The target is RusA, a crossover junction endodeoxyribonuclease that cuts four-way DNA junctions. The site spans several of its β-strands, the end of a helix and the adjoining loop.

Target sequence: MNEYQFVLPYPPSLNTYWRRRGSQYYISDKGQKYRKDVQQIIRQLKLDIFTKSRLRIKVIADVPDSRRRDLDNILKGLLDSLIHAGFAEDDEQFDDIRVIRGVKVPGGRLGIKITELESV

The binder is a nanobody of 119 residues, with this starting sequence: EVQLVESGGGLVKPGGSLRLSCAASGFTFSIAFMFWFRQAPGKEREFVSAINSIDGTEYADSVKGRFTISRDNAKNSLYLQMNSLRAEDTAVYYCVTYLIEDDRAEFYWGQGTLVTVSS

Computed backbone of the complex, before any changes:
């Protein structure tokens, strides 16, 4: 059972990660920057492993300020960026997702632990 | 109980080399994300290098090509080979890990080892 630990920047909010044009959604400039930042980190650390395994992810979300923040908003941008960076094939692979609100840290950060689950 | 103990610092002339070591205990070293940071007198702590559990590495631009991070999981040890040292590399060097526990994640810092590059 393989396990990976790393740190990522805090993502932009769901409302700023995606933009809407009529009935279609597309990634915003802030979302594109986050994707690129994550991709650089993932590739530099050899984490672009393109795993097809079932996955467990734990996220410790150290928030950038005291504003109210919904934890699921950070999850969408995080998982999108991990798939784009080549860590995994599809976010459908995440069977067990835990997001825990941490402490306030200037600029915010995400502590990430991903486990490849052994399955038949 | 996390312990990070650096060694190998000292005085070296410009162009010289040093190898720093960090003995780690109190956590599962083989899966840990490990770092070297440094702090020059009167300056903020700055990132030097990182290595993950699958030997993925990252370097600050100022040290690329001169410094090499490595790990030995059998010895629970982290290393930094520093070549072509310059006066601006003078700093206290810290062994660092980022650990993700049940409810929180924290950076843990060693006490540091002093590297002085001077004629």
């Amino acid at each position: 059972m393989n396990e990976y630990q790393f740190v990522l920047p805090y993502p932009p909010s769901l409302n700023t990660y995606w933009r809407r044009r009529g009935s279609q959604y597309y990634i915003s400039d802030k979302g594109q920057k986050y994707r690129k930042d994550v991709q650089q980190i993932i590739r530099q650390l050899k984490l672009d492993i393109f795993t097809k395994s079932r996955l467990r992810i734990k996220v410790i979300a150290d928030v950038p300020d005291s504003r109210r923040r919904d934890l699921d908003n950070i999850l969408k941008g995080l998982l999108d960026s991990l798939i784009h960076a080549g860590f995994a094939e599809d976010d459908e692979q995440f069977d067990d997702i835990r997001v825990i609100r941490g402490v306030k840290v200037p600029g915010g950060r995400l502590g990430i632990k991903i486990t490849e689950l052994e399955s038949v | 109980e996390v312990q990070l103990v650096e060694s190998g610092g000292g005085l070296v002339k410009p162009g010289g080399s040093l190898r720093l070591s960090c003995a780690a205990s109190g956590f599962t070293f083989s899966i840990a994300f490990m770092f070297w940071f440094r702090q020059a007198p009167g300056k903020e702590r700055e990132f030097v290098s990182a290595i993950n559990s699958i030997d993925g590495t990252e370097y600050a631009d100022s040290v690329k090509g001169r410094f090499t991070i490595s790990r030995d999981n059998a010895k629970n040890s982290l290393y930094l080979q520093m070549n072509s040292l310059r006066a601006e590399d003078t700093a206290v060097y810290y062994c660092v890990t980022y650990l993700i526990e049940d409810d929180r994640a924290e950076f843990y810092w060693g006490q540091g080892t002093l590297v002085t590059v001077s004629s």

Residues are numbered sequentially along each chain, not by an antibody scheme. All structures and outcomes here come from computation, and none has been measured. Each round mutates the parent, the best design so far, which is replaced only when a variant scores above it.

## Round 1: F33L

Binder F33, in CDR1, rests against target F6, V7 and L45. Leucine in its place is predicted to be harmless but brings no gain, so phenylalanine stays. L33 reaches only F6, which suggests that a smaller hydrophobic side chain can suffice here.

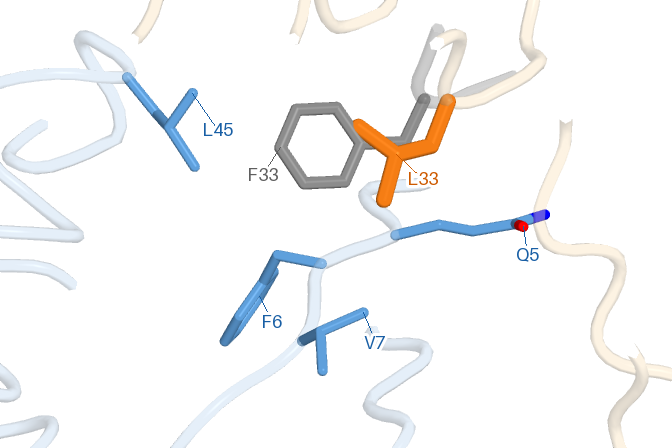
F33L beside target Q5, F6, V7 and L45, with the old side chain gray, the new one orange and target residues blue. Each close-up shows one of several predicted models, with close polar atoms joined by dashes; some don't hold up in repeat predictions, and the text doesn't count them.

## Round 2: I31K/N52S/E58L

In CDR1, I31 grazes target E3 and Q5. In CDR2, N52 hydrogen-bonds to the target's L45 backbone, and E58 lies against Q44. The variant scores above the parent and replaces it.

K31 now meets the oppositely charged target E3. S52 keeps the hydrogen bond, and both it and L58 settle against target L45, with L58 still touching Q44. Binder I100 and D102 gain backbone hydrogen bonds to target Q5 and K58, respectively. Covering the hydrophobic L45 may help, though no single mutation can be credited.

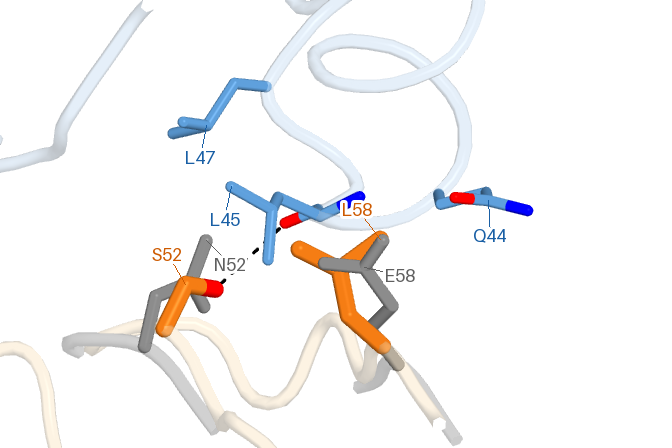
E58L and N52S with target Q44, L45 and L47.

## Round 3: S52M/I54P/G56R

Within CDR2, S52 bonds to the target's L45 backbone, I54 leans on K46 and L47, and G56 skims Q44 through K46. Predicted binding is greatly reduced.

M52 reaches target F6 and L47, and R56 bonds to the L45 and K46 backbone, but P54 has no lasting contact. Binder T57 and I100 lose backbone hydrogen bonds to target Q44 and Q5, and D102 loses its salt bridge to K58. Two longer side chains and a rigid proline may shift how the nanobody sits.

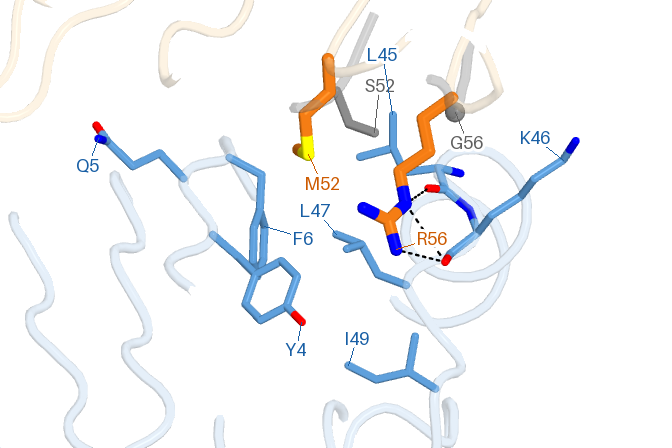
G56R and S52M among target Y4, F6, L45, K46 and L47.

## Round 4: S53T

Binder S53, in CDR2, only brushes target E3 and Y4. The predicted effect of threonine is negative. T53 touches the same residues just as lightly, while binder L58 slips off target L45. The branched side chain may disturb the loop's shape, a cost that can show up several residues away.

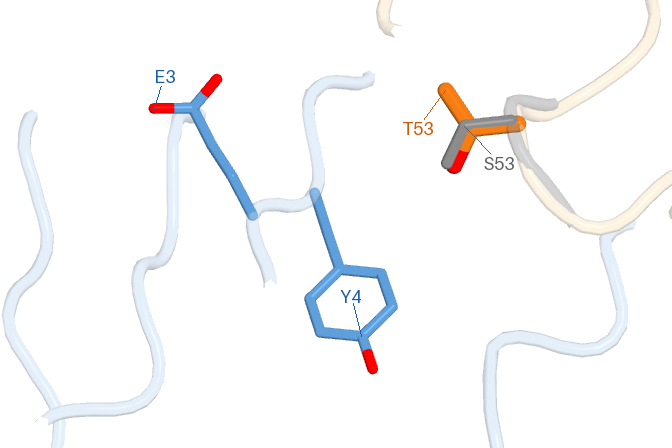
S53T next to target E3 and Y4.

## Round 5: I54S/D102W/R104M

Binder I54 contacts target K46 and L47. In CDR3, D102 makes backbone hydrogen bonds to target K58 and R98 and a salt bridge with K58, while R104 hardly reaches I60. This combination scores below the parent.

S54 retains only K46, W102 retains only the bond to R98, and M104 has no stable partner. Lost hydrophobic contact in CDR2 or added bulk in CDR3 could be responsible.

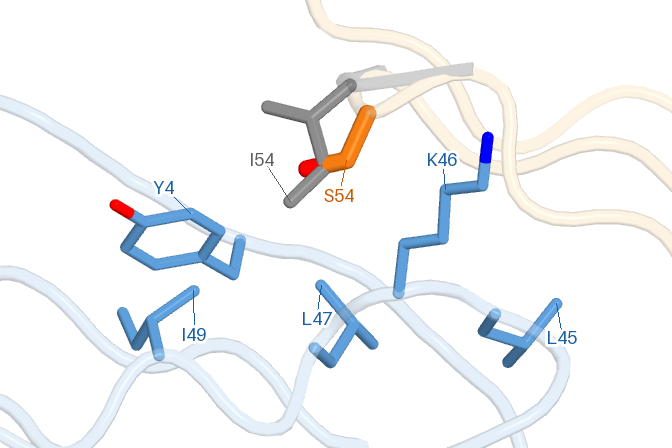
I54S with target Y4, L45, K46, L47 and I49.

## Round 6: D102G

Binder D102 pairs its charge with target K58 and bonds through its backbone to K58 and R98. Removing the side chain is predicted to be helpful, and the variant becomes the parent.

G102 keeps only the backbone bond to K58, and binder E101 loses its own bond to that lysine. However, binder D103 now lies against the target's I100. Glycine's flexibility may let the loop settle in a way that outweighs the lost bonds.

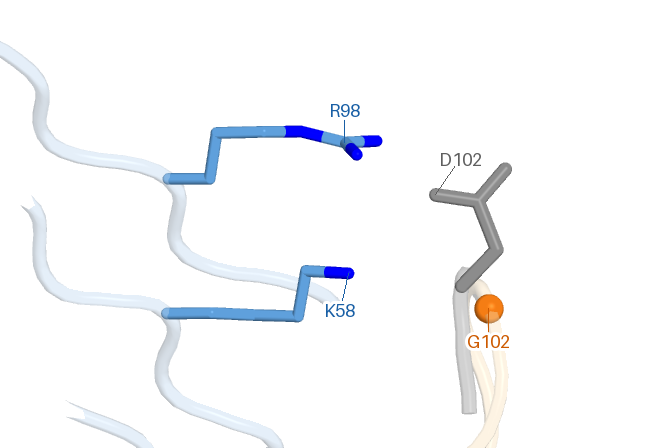
D102G near target K58 and R98.

## Round 7: S53K/D55Q/T57L

In CDR2, S53 lightly touches target E3 and Y4, D55 grazes K46, and T57 shares a backbone-to-backbone hydrogen bond with Q44. The variant scores far below the parent.

K53 bonds to the target's E3 backbone and contacts Y4, while Q55 and L57 behave like their predecessors. Yet binder I54 loses target L47, and L58 loses L45. The new contacts seem a poor trade for covering those leucines.

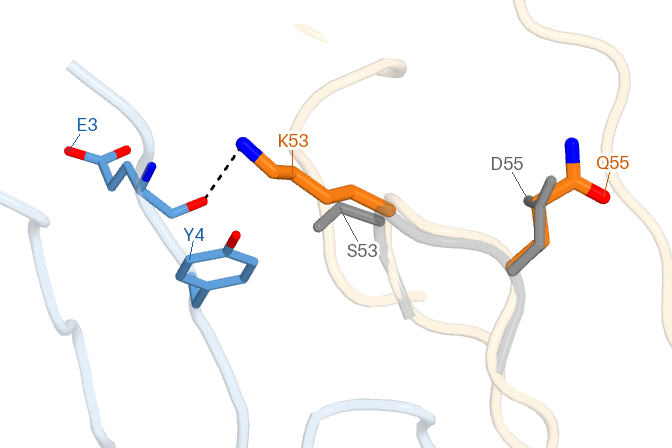
S53K and D55Q with target E3 and Y4.

## Round 8: R104N

Binder R104 makes only glancing contact with target I60. With asparagine, predicted binding is essentially unchanged, and the parent stays. N104 has no persistent contact, so the arginine probably contributes little.

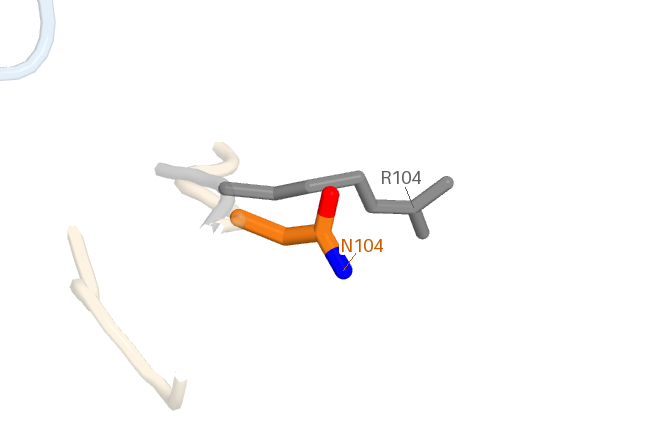
R104N, with no target residue near enough to draw.

## Round 9: G102P

Binder G102 hydrogen-bonds through its backbone to target K58. Proline is predicted to be harmful. P102 makes backbone bonds to both K58 and R98, but binder D103 leaves target I100. That contact appeared with glycine, supporting the idea that flexibility here matters more than an added hydrogen bond.

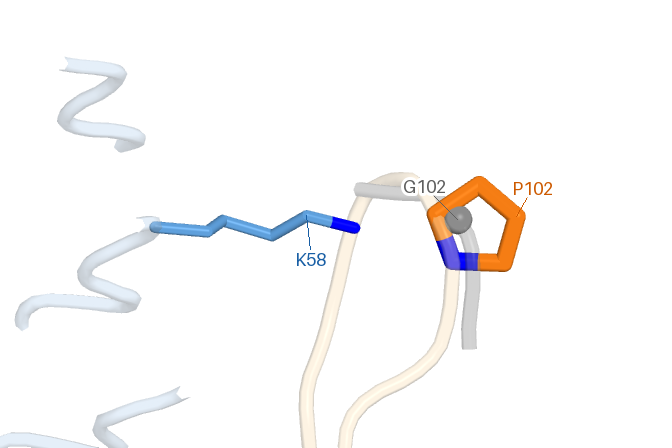
G102P beside target K58.

## Round 10: I54E/G56W/T57Y

Binder I54 nestles against target Y4, K46 and L47, G56 skims Q44 through K46, and T57 pairs with the Q44 backbone. The predicted effect is strongly negative.

The variant cannot be placed reliably on the target, so its contacts are unknown. A charge at a largely hydrophobic spot and a bulky ring in place of glycine are both plausible causes.

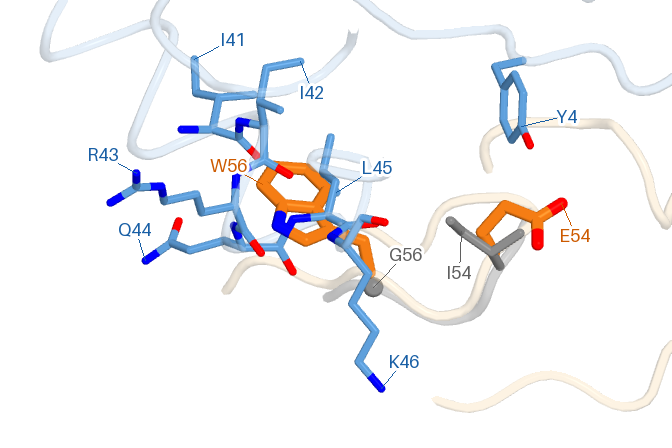
I54E and G56W, laid onto the parent's pose, near target Y4 and I41 through K46.

## Round 11: L58H

Binder L58 covers target Q44 and L45 at the helix end. With histidine, predicted binding is reduced. H58 stays against Q44 and adds a hydrogen bond to it, but gives up L45. Nonpolar contact with that leucine appears to be worth more than the polar bond.

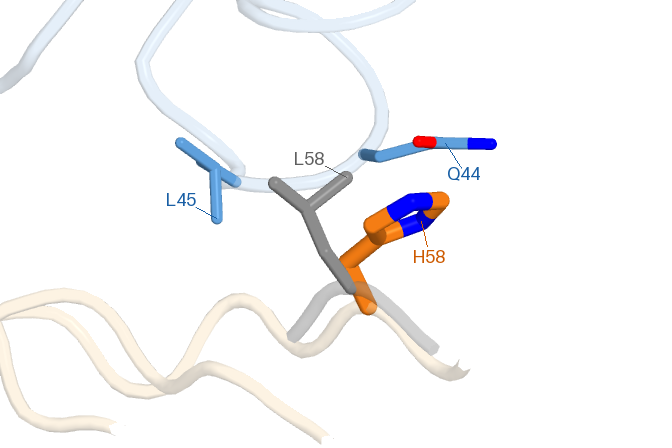
L58H with target Q44 and L45.

## Round 12: Y98W/L99V/F107L

In CDR3, Y98 sits on target V7 and G111, L99 brushes Q5, and F107 lies along R109. Together the mutations are predicted to be very harmful.

W98 contacts target Q5, I60, G111 and I112, while binder F35 takes up V7. V99 remains peripheral, and L107 scarcely reaches R109. Binder I100 loses G111, I112 and its bond to Q5, suggesting that the larger tryptophan crowds it out, although the weaker R109 contact may also count.

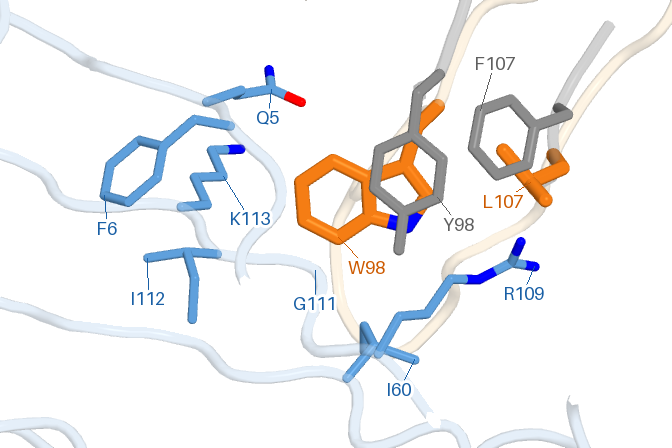
Y98W and F107L among target Q5, I60, R109, G111 and I112.

## Round 13: A105G

Binder A105, in CDR3, rests on target I60. The glycine variant scores above the parent and is carried forward. G105 only grazes I60, so the contacts do not explain the gain. Extra freedom in the loop is one possibility.

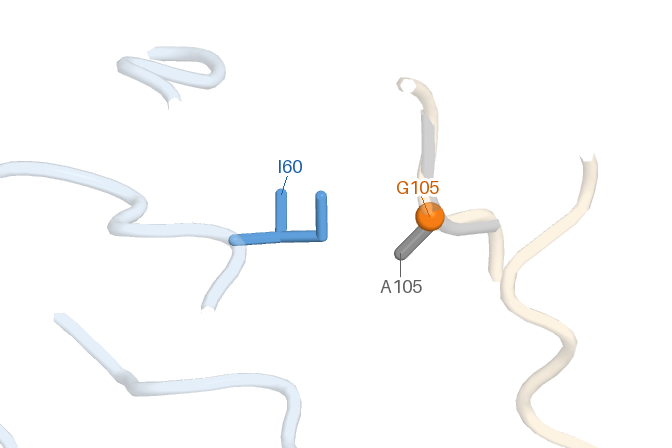
A105G beside target I60.

## Round 14: R104Y

Binder R104 still lies just within reach of target I60. Tyrosine scores about level with the parent and is not kept. Y104 touches I60 just as faintly, again suggesting a tolerant position at the interface's edge.

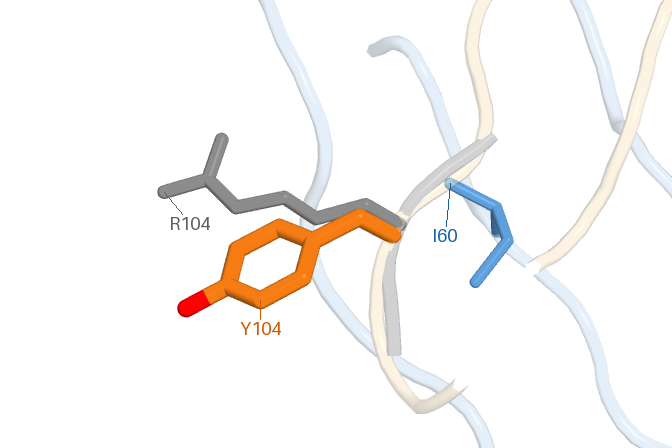
R104Y near target I60.

## Round 15: S52N/R104S/G105A

Binder S52 touches target L45 and bonds to its backbone, while R104 and G105 brush I60. Two of these mutations restore starting residues. The predicted effect is neutral, and the parent stays.

N52 engages L45 as serine does, S104 stays marginal, and A105 regains I60. Binder I54 loses target L47, binder I100 its bond to Q5, and D103 its salt bridge to K58. These losses do not explain a level result. Given round 13, glycine's advantage at 105 may depend on the residues around it.

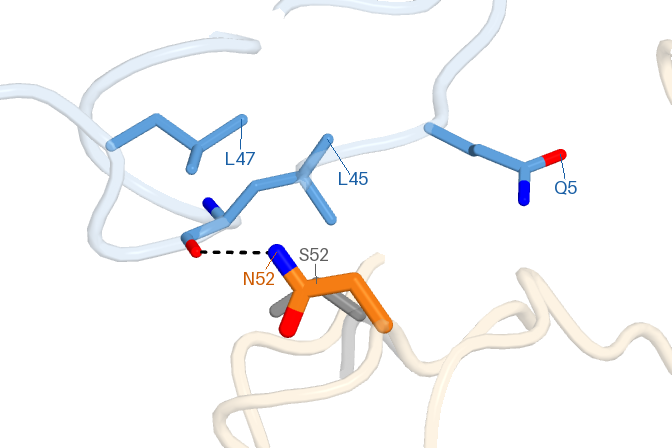
S52N with target Q5, L45 and L47.

## Round 16: D55G

Binder D55, in CDR2, has only slight contact with target K46. Glycine is predicted to be harmless, without a gain that would replace the parent. G55 grazes K46 too, so the negative charge seems dispensable.

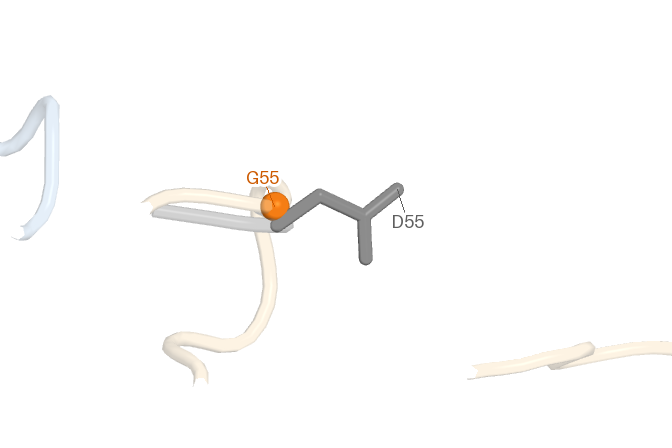
D55G, with no target residue close enough to show.

## Round 17: G56Y/I100Q/F107Q

Binder G56 skims target Q44 through K46, and F107 lies against R109. Binder I100 fits among target I60, G111, I112 and K113, with backbone hydrogen bonds to Q5 and K113. Predicted binding is sharply reduced.

No trustworthy model of the complex emerges. Making the central isoleucine polar is a likely cost, but it cannot be separated from the other mutations.

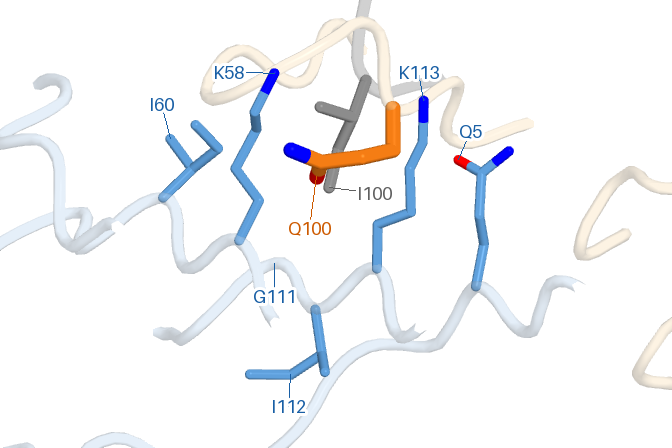
I100Q among target Q5, K58, I60, G111, I112 and K113.

## Round 18: I54Y/D103W/F107D

Binder I54 contacts target Y4, K46 and L47. D103 forms salt bridges with target K58 and R98 and touches target I100, while F107 rests on R109. The variant scores far below the parent.

Y54 hydrogen-bonds to target Y4 and keeps L47 but loses K46. W103 lies against target R98 and I100 without either salt bridge. D107 forms a salt bridge with R109, which binder Y98 now also touches. The new contacts may fail to repay the loss of D103's charge pairing, though any of the mutations could contribute.

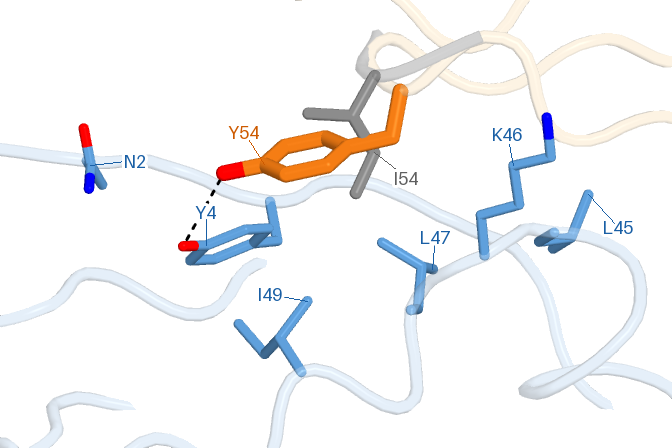
I54Y with target Y4, L45, K46 and L47.

## The final design and what the target favors

The best design is the round 13 variant, I31K/N52S/E58L/D102G/A105G. It scores far above the start, and its interface is modelled with confidence.

Final sequence: EVQLVESGGGLVKPGGSLRLSCAASGFTFSKAFMFWFRQAPGKEREFVSAISSIDGTLYADSVKGRFTISRDNAKNSLYLQMNSLRAEDTAVYYCVTYLIEGDRGEFYWGQGTLVTVSS

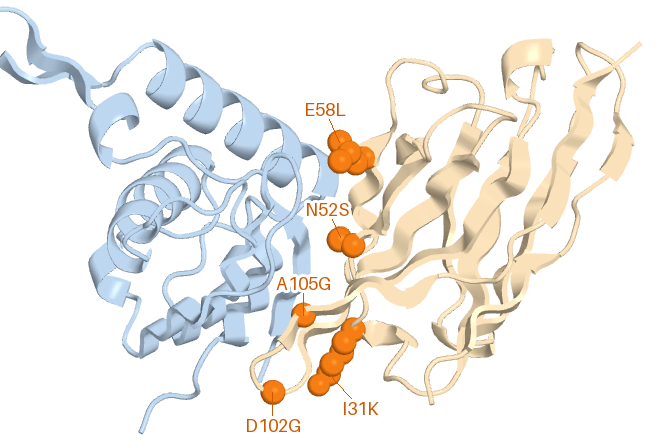
The final complex, with the target pale blue, the binder pale orange and side chains that differ from the start as orange spheres.

Around the target's helix end and loop, the predictions favor hydrophobic cover for L45 and L47, supplied by binder F33, I54 and L58. Leucine also serves at 33. A small polar residue at 52 and the backbone of T57 provide hydrogen bonds to the target's main chain.

On the strands, the favored design uses aromatic Y98 against target V7 and G111, aromatic F107 against R109, and the binder's aliphatic I100 against I60 and G111 through K113. Acidic D103 pairs with target K58 and R98. These positions, like 54, are mutated only in combinations, so their individual needs are inferred. Glycine is favored at binder 102 and, less certainly, at 105, while 55 and 104 tolerate the single mutations tried.

The predictions disfavor threonine at binder 53, histidine at 58 and proline at 102, as well as combinations that enlarge G56 or replace I54 or the main CDR3 contact residues. On this surface, a new hydrogen bond seldom appears to make up for lost hydrophobic contact.